Design review: a helical minibinder against the transcriptional regulator SlyA

The target is SlyA from Actinomycetes, a transcriptional regulator of the MarR family, whose members bind DNA through a winged helix fold. The sequence used may be one domain of the protein.

Target sequence: MTKASTAFPAHSTDAVAPDTALSAGLPSAAPSDTETGCPAPAGRNDGPGGLVGEWRELLARHAAVSCALEKDLQREHHIGLSEFETLDRLVDASCDSYRMSDLAHDIHLSQSALSRTVARLERDGLVDRTLCTEDRRAIYVCLTDKGRAVHTAAVPTHREVLERTLH

The site combines two helical stretches, Met100 to Ala104 and Gln111 to Arg123, with Arg129 and the segment from Arg136 to Ile139. It is rich in arginine, but Met100, Leu114, Val118, Ala119 and Ile139 give it a greasy side, and Asp102 and Glu122 add isolated negative charges.

The binder is an 88-residue minibinder with three helices.

Starting sequence: GERRYTYDEADRLAEELWRRFVREVLREYGDDDPRLLRDLDDFKFNFLWIIAQRILDSEDDTMSLREFYDISPREFRDFIEYIRRRRR

Folding the sequences together gives this model.
């Protein structure tokens, strides 16, 4: 039994952390430069099997759009795509605080990706953390007034990139 | 000079340490208790967040192995004491 505790339930750390492909909705790895390196969104794909080709085209399109979003958000607003998605979810939630485990699930980020993202946002004053009690060690995240203002300013940039890359 | 670790490198160290820690905790306290599994998730977020803060507070967005292992034994010990109090 002790030899195979790796068969944890789906909420186990091993199932969540190493298999982040299901939670990797917004890859931050290596978005290329928008002028010279971001790939154009795939328009069409005739790959074998139909479904596999469609899947590959979706992934390519997502990667290209994500790269363009990362580039413009960084240039115009000094935040990345993960930061924007986190702020966007916090604004949409209309709640005073958001538990980090629920937030990671809802925006499809791994625990390590969200932890880094929230640390950056907190350093910049865009979110604050709140602890329920010292004994629980759960981190709750809430949006600051500055975070709301940055999100409001960034929405037009986000939408313009989507218009340019998805149409 | 002591080797410095980026966030991605520290995250990989944390994940390996985490995997061993979780295995031992579940062996000791039960491997299908939803309350304990939720507590482990909350702890992992807190631990990773502390690592991220330490790296962001550095001038080059790195941390040393010494800094990493200064944090981890204390945090893991505090978590064990926490679950013992809850389960007594």

Each reported effect rests on how a structure prediction model scored the interface. The structures are computed too; nothing was measured, and real binding is unknown.

In the starting model, helix 2 of the binder supplied most of the contacts. Its Phe45 and Trp49 covered the greasy surface, Asp42 paired with the target's Arg99, and Leu56 sat against Ala119, Arg120 and Arg123. From helix 1, Tyr7, Asp8 and Asp11 reached the target's Ser112 and Arg116.

The first variant combined aspartate 11 to glutamate, leucine 48 to glycine and tryptophan 49 to phenylalanine. Asp11 had hydrogen-bonded to the target's Ser112, Leu48 had packed on Gln111 and Ser112, and Trp49 had covered Ala119, Glu122, Arg129 and Ile139 while hydrogen-bonding to Glu122. The predicted effect was negative, and the starting design remained the working design. Glu11 kept the Ser112 bond, but Gly48 made little contact and Phe49 no longer touched Glu122 or Ile139. The binder also shifted, so the contacts do not show which edit was responsible.

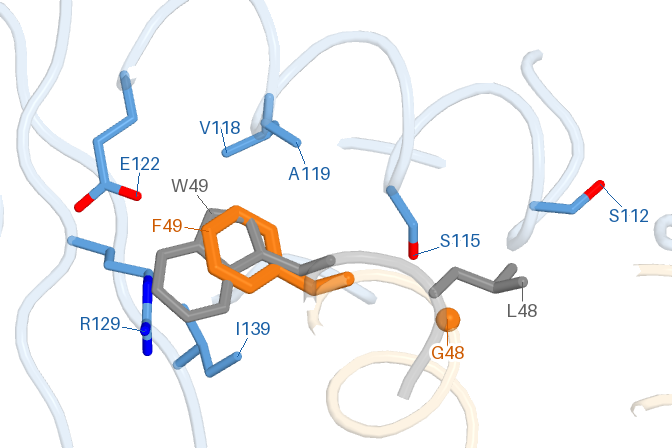
Tryptophan 49 to phenylalanine and leucine 48 to glycine near target residues Val118, Ala119, Glu122 and Ile139, with the old side chain gray, the new one orange and the target blue. Each close-up shows one of several predicted models, with close polar atoms joined by dashes; the discussion ignores those that don't recur across predictions.

The next variant changed aspartate 11 to glutamate, glutamate 15 to leucine, aspartate 41 to leucine and aspartate 57 to glutamate. Only Asp11, with its bond to the target's Ser112, had a firm contact; Asp41 and Asp57 lay at the edge of Gln111 and Arg123, and Glu15 touched nothing steadily. The predicted effect was strongly negative, and the edits were dropped. The model could not settle on a placement, leaving no new contacts to explain the result.

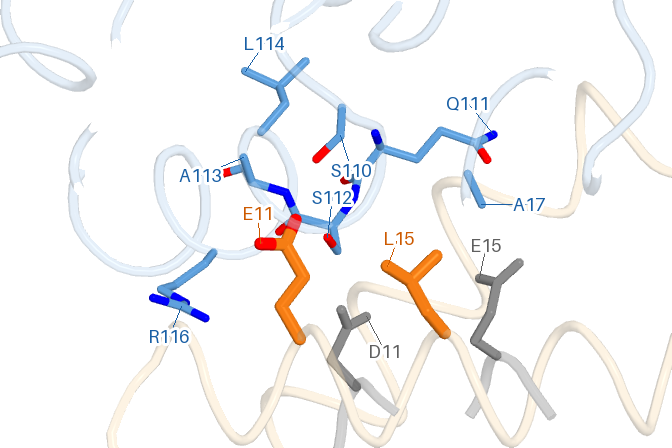
Aspartate 11 to glutamate and glutamate 15 to leucine, laid onto the earlier pose near target residues Ser112, Leu114 and Arg116.

Arginine 27 to lysine, aspartate 42 to glutamate and phenylalanine 43 to leucine came next. Arg27 had no steady contact and Phe43 only grazed the target's Arg137, whereas Asp42 formed a salt bridge with Arg99 and packed on Ala138. Again the predicted effect was strongly negative, and the working design was unchanged. Glutamate keeps the negative charge but is longer, which may suit this spot less well; without a reliable pose, that remains a guess.

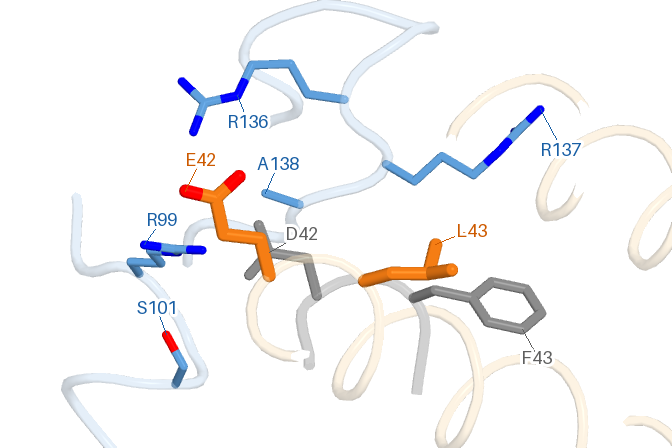
Aspartate 42 to glutamate and phenylalanine 43 to leucine, laid onto the earlier pose near target residues Arg99, Arg137 and Ala138.

A further variant took aspartate 41 to valine, asparagine 46 to methionine and leucine 56 to alanine. Asp41 had brushed the target's Gln111, Asn46 had packed on Ile139, and Leu56 had covered Ala119, Arg120 and Arg123. The predicted effect was negative, so none was kept. Val41 and Met46 gained packing, on Ser101 and Gln111 and on Arg137 and Ile139 respectively, but Ala56 reached nothing. Alanine is probably too small to replace leucine there, although the whole pose shifted and Trp49 lost contacts as well.

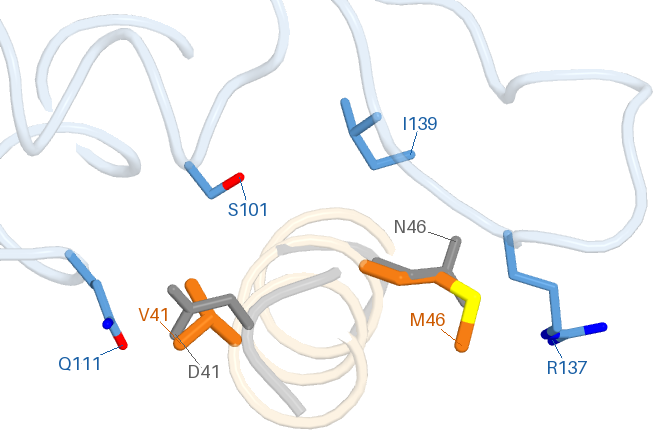
Asparagine 46 to methionine and aspartate 41 to valine, with the old binder laid onto the new pose near target residues Ser101, Gln111, Arg137 and Ile139.

Valine 22 to lysine, aspartate 78 to glutamate and tyrosine 82 to phenylalanine were then tried together. Val22 faced away from the target, Asp78 gave a hydrogen bond from its backbone to Arg137, and Tyr82 skimmed Asp135 and Arg136. The predicted effect was neutral, and the working design stood. Glu78 now made a salt bridge with the target's Arg137 while Phe82 had no steady contact. One interaction with Arg137 seems to have replaced another.

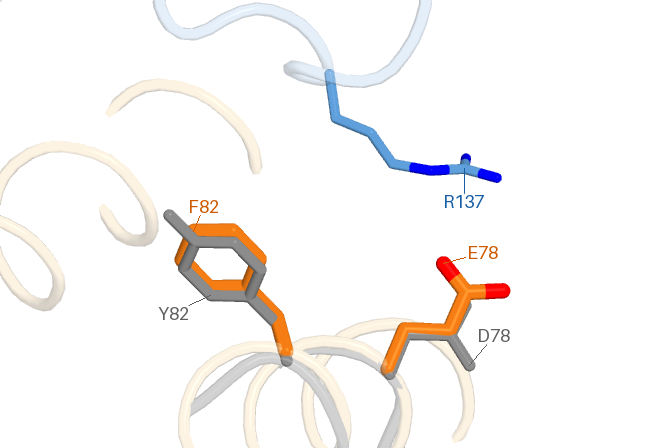
Tyrosine 82 to phenylalanine and aspartate 78 to glutamate, with the old binder laid onto the new pose near target residue Arg137.

Another variant carried tyrosine 7 to phenylalanine, asparagine 46 to lysine and glutamine 53 to methionine. Tyr7 had packed on the target's Ser112 and Arg116 and hydrogen-bonded to the backbone of Ser112; Asn46 had packed on Ile139, and Gln53 had skirted Ala119 and Glu122. Here the predicted effect was positive, and all three edits entered the working design. Phe7 kept the packing without the hydrogen bond, Lys46 still covered Ile139 despite sitting near the like-charged Arg137, and Met53 packed on Ala119. That added greasy contact may have helped, but the edits were not separated.

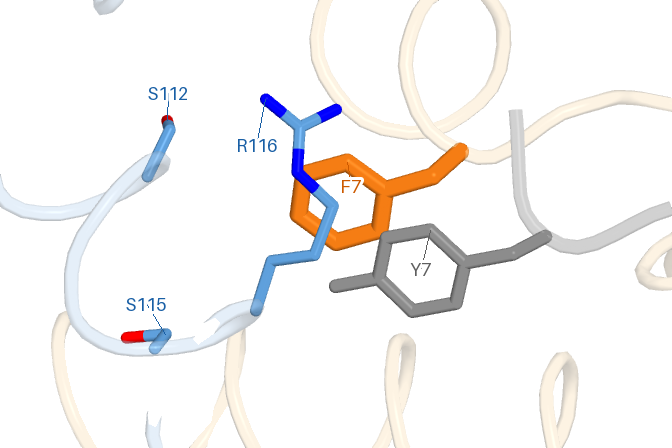
Tyrosine 7 to phenylalanine near target residues Ser112, Ser115 and Arg116.

From this design, lysine 46 went to phenylalanine, leucine 48 to proline and methionine 53 to lysine. Lys46 had packed on the target's Ile139, Leu48 on Gln111 and Ser112, and Met53 on Ala119. The predicted effect was strongly negative, and the edits were discarded. No trustworthy pose emerged. Proline tends to break helices, and position 48 lies within helix 2, so it is a likely contributor.

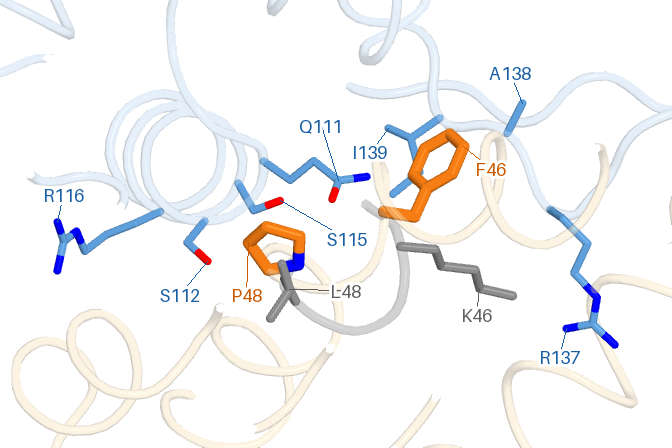
Lysine 46 to phenylalanine and leucine 48 to proline, laid onto the earlier pose near target residues Gln111, Ser112, Arg137 and Ile139.

Aspartate 11 to glutamate, lysine 44 to tyrosine and phenylalanine 45 to leucine followed. Asp11 and Lys44 had hydrogen-bonded to the target's Ser112 and Gln111, while Phe45 had packed on Met100, Ser101, Ala104, Gln111 and Leu114. The predicted effect was negative, and the working design was retained. Glu11 held Ser112 and Tyr44 still packed on Gln111 but lost its hydrogen bond. Leu45 no longer reached Ala104, perhaps because it is smaller than phenylalanine.

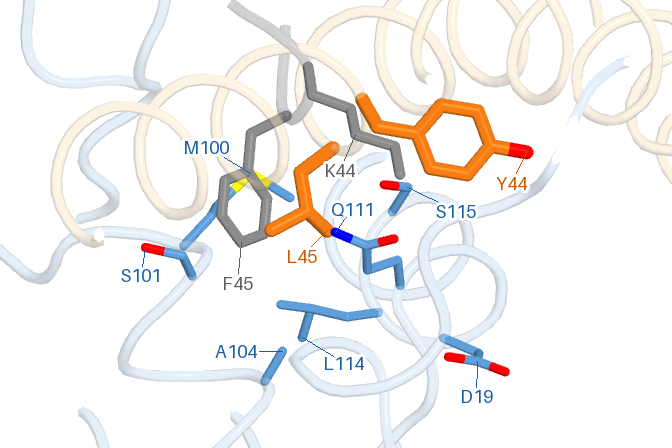
Phenylalanine 45 to leucine and lysine 44 to tyrosine near target residues Met100, Ala104, Gln111 and Leu114.

One variant paired glutamate 15 to arginine with arginine 20 to threonine and aspartate 42 to proline. Glu15 had no steady partner, Arg20 hydrogen-bonded to the target's Thr13, and Asp42 held Arg99 while packing on Ala138. The predicted effect was strongly negative, and nothing was carried forward. The model gave no dependable placement. Proline at 42 would remove the charge facing Arg99 and could disturb helix 2, a plausible but unisolated cause.

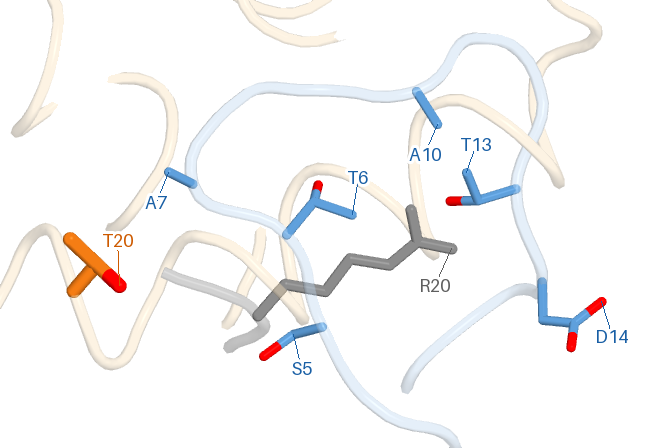
Arginine 20 to threonine, laid onto the earlier pose near target residues Thr6, Ala10 and Thr13.

Tryptophan 49 to phenylalanine then returned, alongside methionine 53 to arginine and tyrosine 82 to phenylalanine. Trp49 had packed on the target's Val118, Ala119, Arg129 and Ile139 and hydrogen-bonded to Glu122; Met53 had covered Ala119, and Tyr82 had lain on Arg137. The predicted effect was positive, and the set became part of the working design. Phe49 and Phe82 preserved the packing, while Arg53 stayed on Ala119 and added a salt bridge with Glu122. That opposite charge may have made up for the lost tryptophan hydrogen bond.

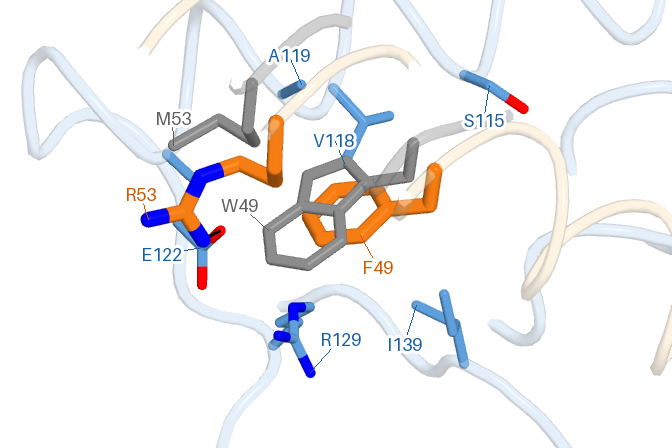
Tryptophan 49 to phenylalanine and methionine 53 to arginine near target residues Val118, Ala119, Glu122 and Ile139.

On that background, aspartate 11 became glutamate, aspartate 31 serine and aspartate 41 asparagine. Asp11 had packed on the target's Ser112 and paired with Arg116, Asp41 had just met Gln111, and Asp31 pointed elsewhere. The predicted effect was negative, leaving the working design as it was. Glu11 hydrogen-bonded to Ser112 but lost the Arg116 pairing, and Asn41 bonded to Gln111 through both backbone and side chain. These mixed changes do not explain the decline.

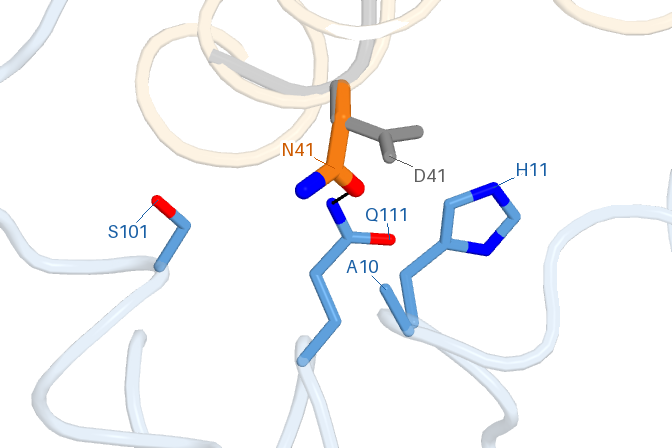
Aspartate 41 to asparagine, with the old binder laid onto the new pose near target residues Ser101 and Gln111.

Next, arginine 19 was changed to histidine, phenylalanine 49 to isoleucine and aspartate 61 to glutamate. Phe49 packed on the target's Val118, Ala119, Arg129 and Ile139; Arg19 and Asp61 only skimmed His11 and Arg123. The predicted effect was strongly negative, and the edits went no further. Isoleucine is greasy but lacks an aromatic ring, which may matter here; no firm pose was available to test the idea.

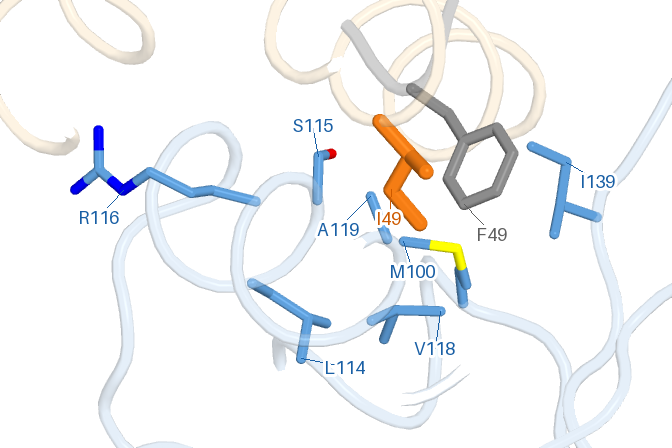
Phenylalanine 49 to isoleucine, laid onto the earlier pose near target residues Val118, Ala119 and Ile139.

Leucine 17 to glutamine, glutamate 24 to isoleucine and phenylalanine 49 to serine formed another variant. Leu17 had little contact with the target's Phe8 and Glu24 had none, while Phe49 filled the patch around Val118, Ala119, Arg129 and Ile139. The predicted effect was negative, and the earlier residues stayed. Ser49 made only glancing contacts, and the binder's Arg53 no longer packed on Ala119. A small, polar side chain probably cannot fill this greasy patch.

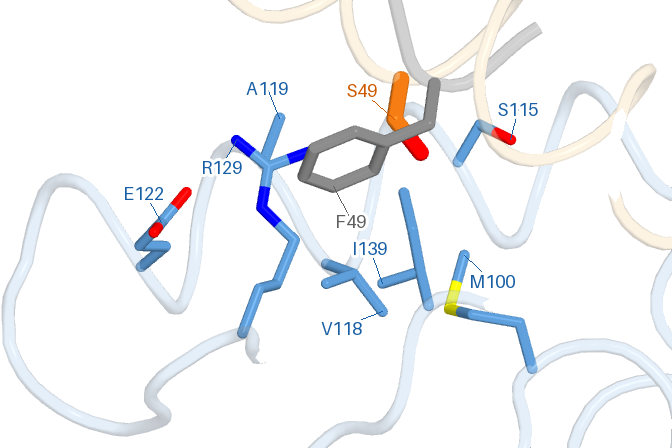
Phenylalanine 49 to serine near target residues Val118, Ala119, Arg129 and Ile139.

Aspartate 11 to glutamate and leucine 48 to glycine were combined with methionine 63 to isoleucine and proline 73 to arginine. Asp11 had packed on the target's Ser112 and paired with Arg116, Leu48 had packed on Gln111 and Ser112, and the other two had no steady contact. The predicted effect was positive, and all four edits were adopted. Glu11 bonded to and packed on Ser112, Gly48 scarcely met the target, and residues 63 and 73 remained uninvolved. Elsewhere, Arg38 gained a salt bridge with Asp102, and Phe45 a backbone hydrogen bond to Ser115. The gain may reflect the shifted pose, but no single edit can claim it.

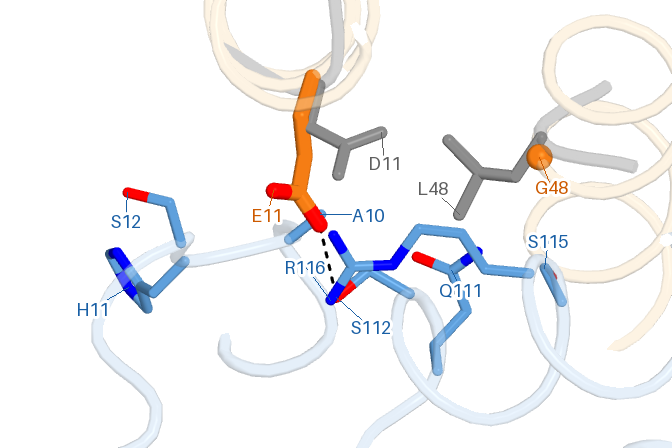
Aspartate 11 to glutamate and leucine 48 to glycine, with the old binder laid onto the new pose near target residues Gln111, Ser112 and Arg116.

Phenylalanine 45 to tyrosine, lysine 46 to leucine and phenylalanine 82 to asparagine came together. Phe45 packed across the target's Met100, Ala104 and Leu114, Lys46 on Ile139, and Phe82 on Arg136 and Arg137. The predicted effect was neutral, and the working design was kept. Tyr45 and Leu46 reproduced the old packing, whereas Asn82 grazed only Arg137 and Arg38 lost its salt bridge with Asp102. The retained aromatic ring at 45 may explain why little changed.

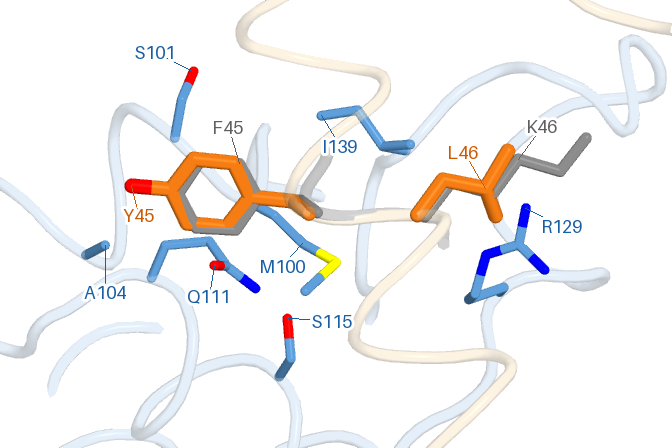
Phenylalanine 45 to tyrosine and lysine 46 to leucine near target residues Met100, Ala104, Gln111 and Ile139.

Phenylalanine 7 to glutamate, leucine 37 to threonine and leucine 56 to aspartate were also tested. Phe7 packed on the target's Arg116 and Leu56 on Ala119, Arg120 and Arg123; Leu37 had no steady contact. The predicted effect was strongly negative, and the edits were rejected. The binder was modelled in a different pose, with all three new residues off the target. Losing two greasy side chains is a likely factor, even though the new charges might have been expected to attract arginine.

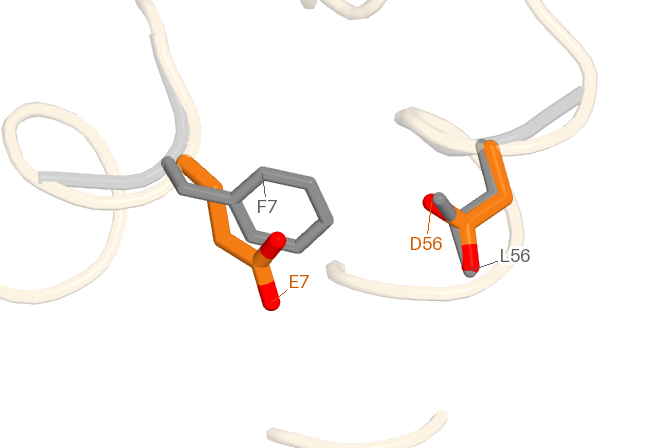
Leucine 56 to aspartate and phenylalanine 7 to glutamate, with the old binder laid onto the new pose and no target residue close enough to be drawn.

A four-edit variant joined phenylalanine 7 to valine, aspartate 8 to serine, glutamate 11 to leucine and phenylalanine 49 to serine. Phe7 and Asp8 engaged the target's Arg116, Glu11 its Ser112, and Phe49 the patch from Val118 to Ile139. The predicted effect was strongly negative, and the working design survived intact. The binder moved to another surface, where Val7, Ser8, Leu11 and Ser49 met target residues between Asp145 and Pro156. Removing both charges and both aromatic rings probably weakened its preference for the original site.

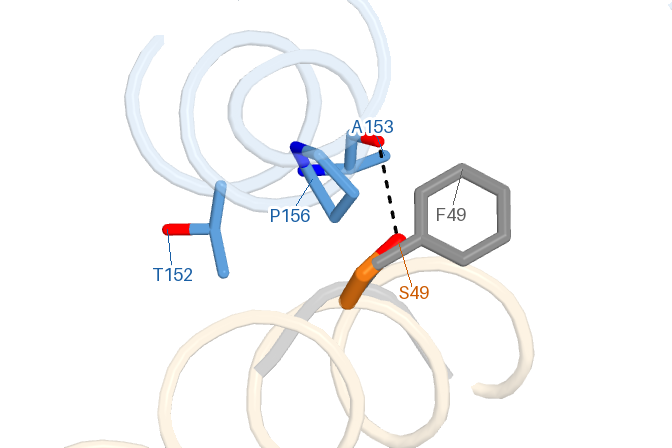
Phenylalanine 49 to serine, with the old binder laid onto the new pose near target residues Thr152, Ala153 and Pro156.

Arginine 19 to glycine, aspartate 42 to proline and leucine 56 to glutamine made up the last variant. Arg19 had no steady contact, Asp42 paired with the target's Arg99 and bonded to Ser101, and Leu56 packed on Ala119, Arg120 and Arg123. The predicted effect was strongly negative, and the edits were not retained. No reliable pose was produced. Loss of the charge at 42 and the greasy side chain at 56 could both have contributed.

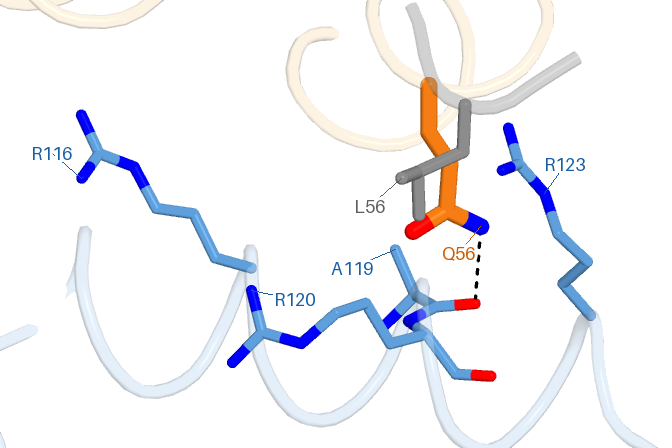
Leucine 56 to glutamine near target residues Ala119, Arg120 and Arg123.

The overall best was therefore the design that adopted glutamate 11, glycine 48, isoleucine 63 and arginine 73, on top of phenylalanine 7, lysine 46, phenylalanine 49, arginine 53 and phenylalanine 82. Relative to the start, its predicted effect was strongly positive, and its modelled interface was confident.

Final sequence: GERRYTFDEAERLAEELWRRFVREVLREYGDDDPRLLRDLDDFKFKFGFIIARRILDSEDDTISLREFYDISRREFRDFIEFIRRRRR

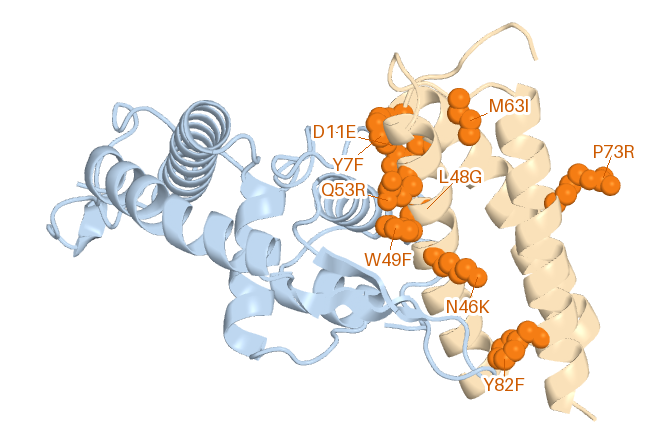
The whole final complex, with the target pale blue, the binder pale orange and the side chains that differ from the start shown as orange spheres.

Taken together, the predictions favor a binder whose helix 2 carries the interface. Position 49 wants a large aromatic side chain against Val118, Ala119, Arg129 and Ile139: phenylalanine served well beside arginine 53, while sets containing isoleucine or serine fared worse. Position 45 also appears to want an aromatic ring, as tyrosine was tolerated and leucine came with a decline. Position 56 is best left as leucine, since alanine, aspartate and glutamine all appeared in losing sets. Aspartate suits position 42, facing Arg99; glutamate and proline there both accompanied large losses. Arginine at 53 can pair with Glu122, and position 46 tolerates lysine or leucine over Ile139.

On helix 1, phenylalanine at 7 and aspartate at 8 address Arg116. Glutamate at 11 can hold Ser112, but its record was mixed, with one gain among several losses, so it depends on its surroundings. The same caution applies to glycine at 48. What to avoid is proline within helix 2, and small or polar replacements where the binder covers the greasy patch. Because every variant combined several edits, these remain predicted preferences, and testing the changes singly would be the most useful next step.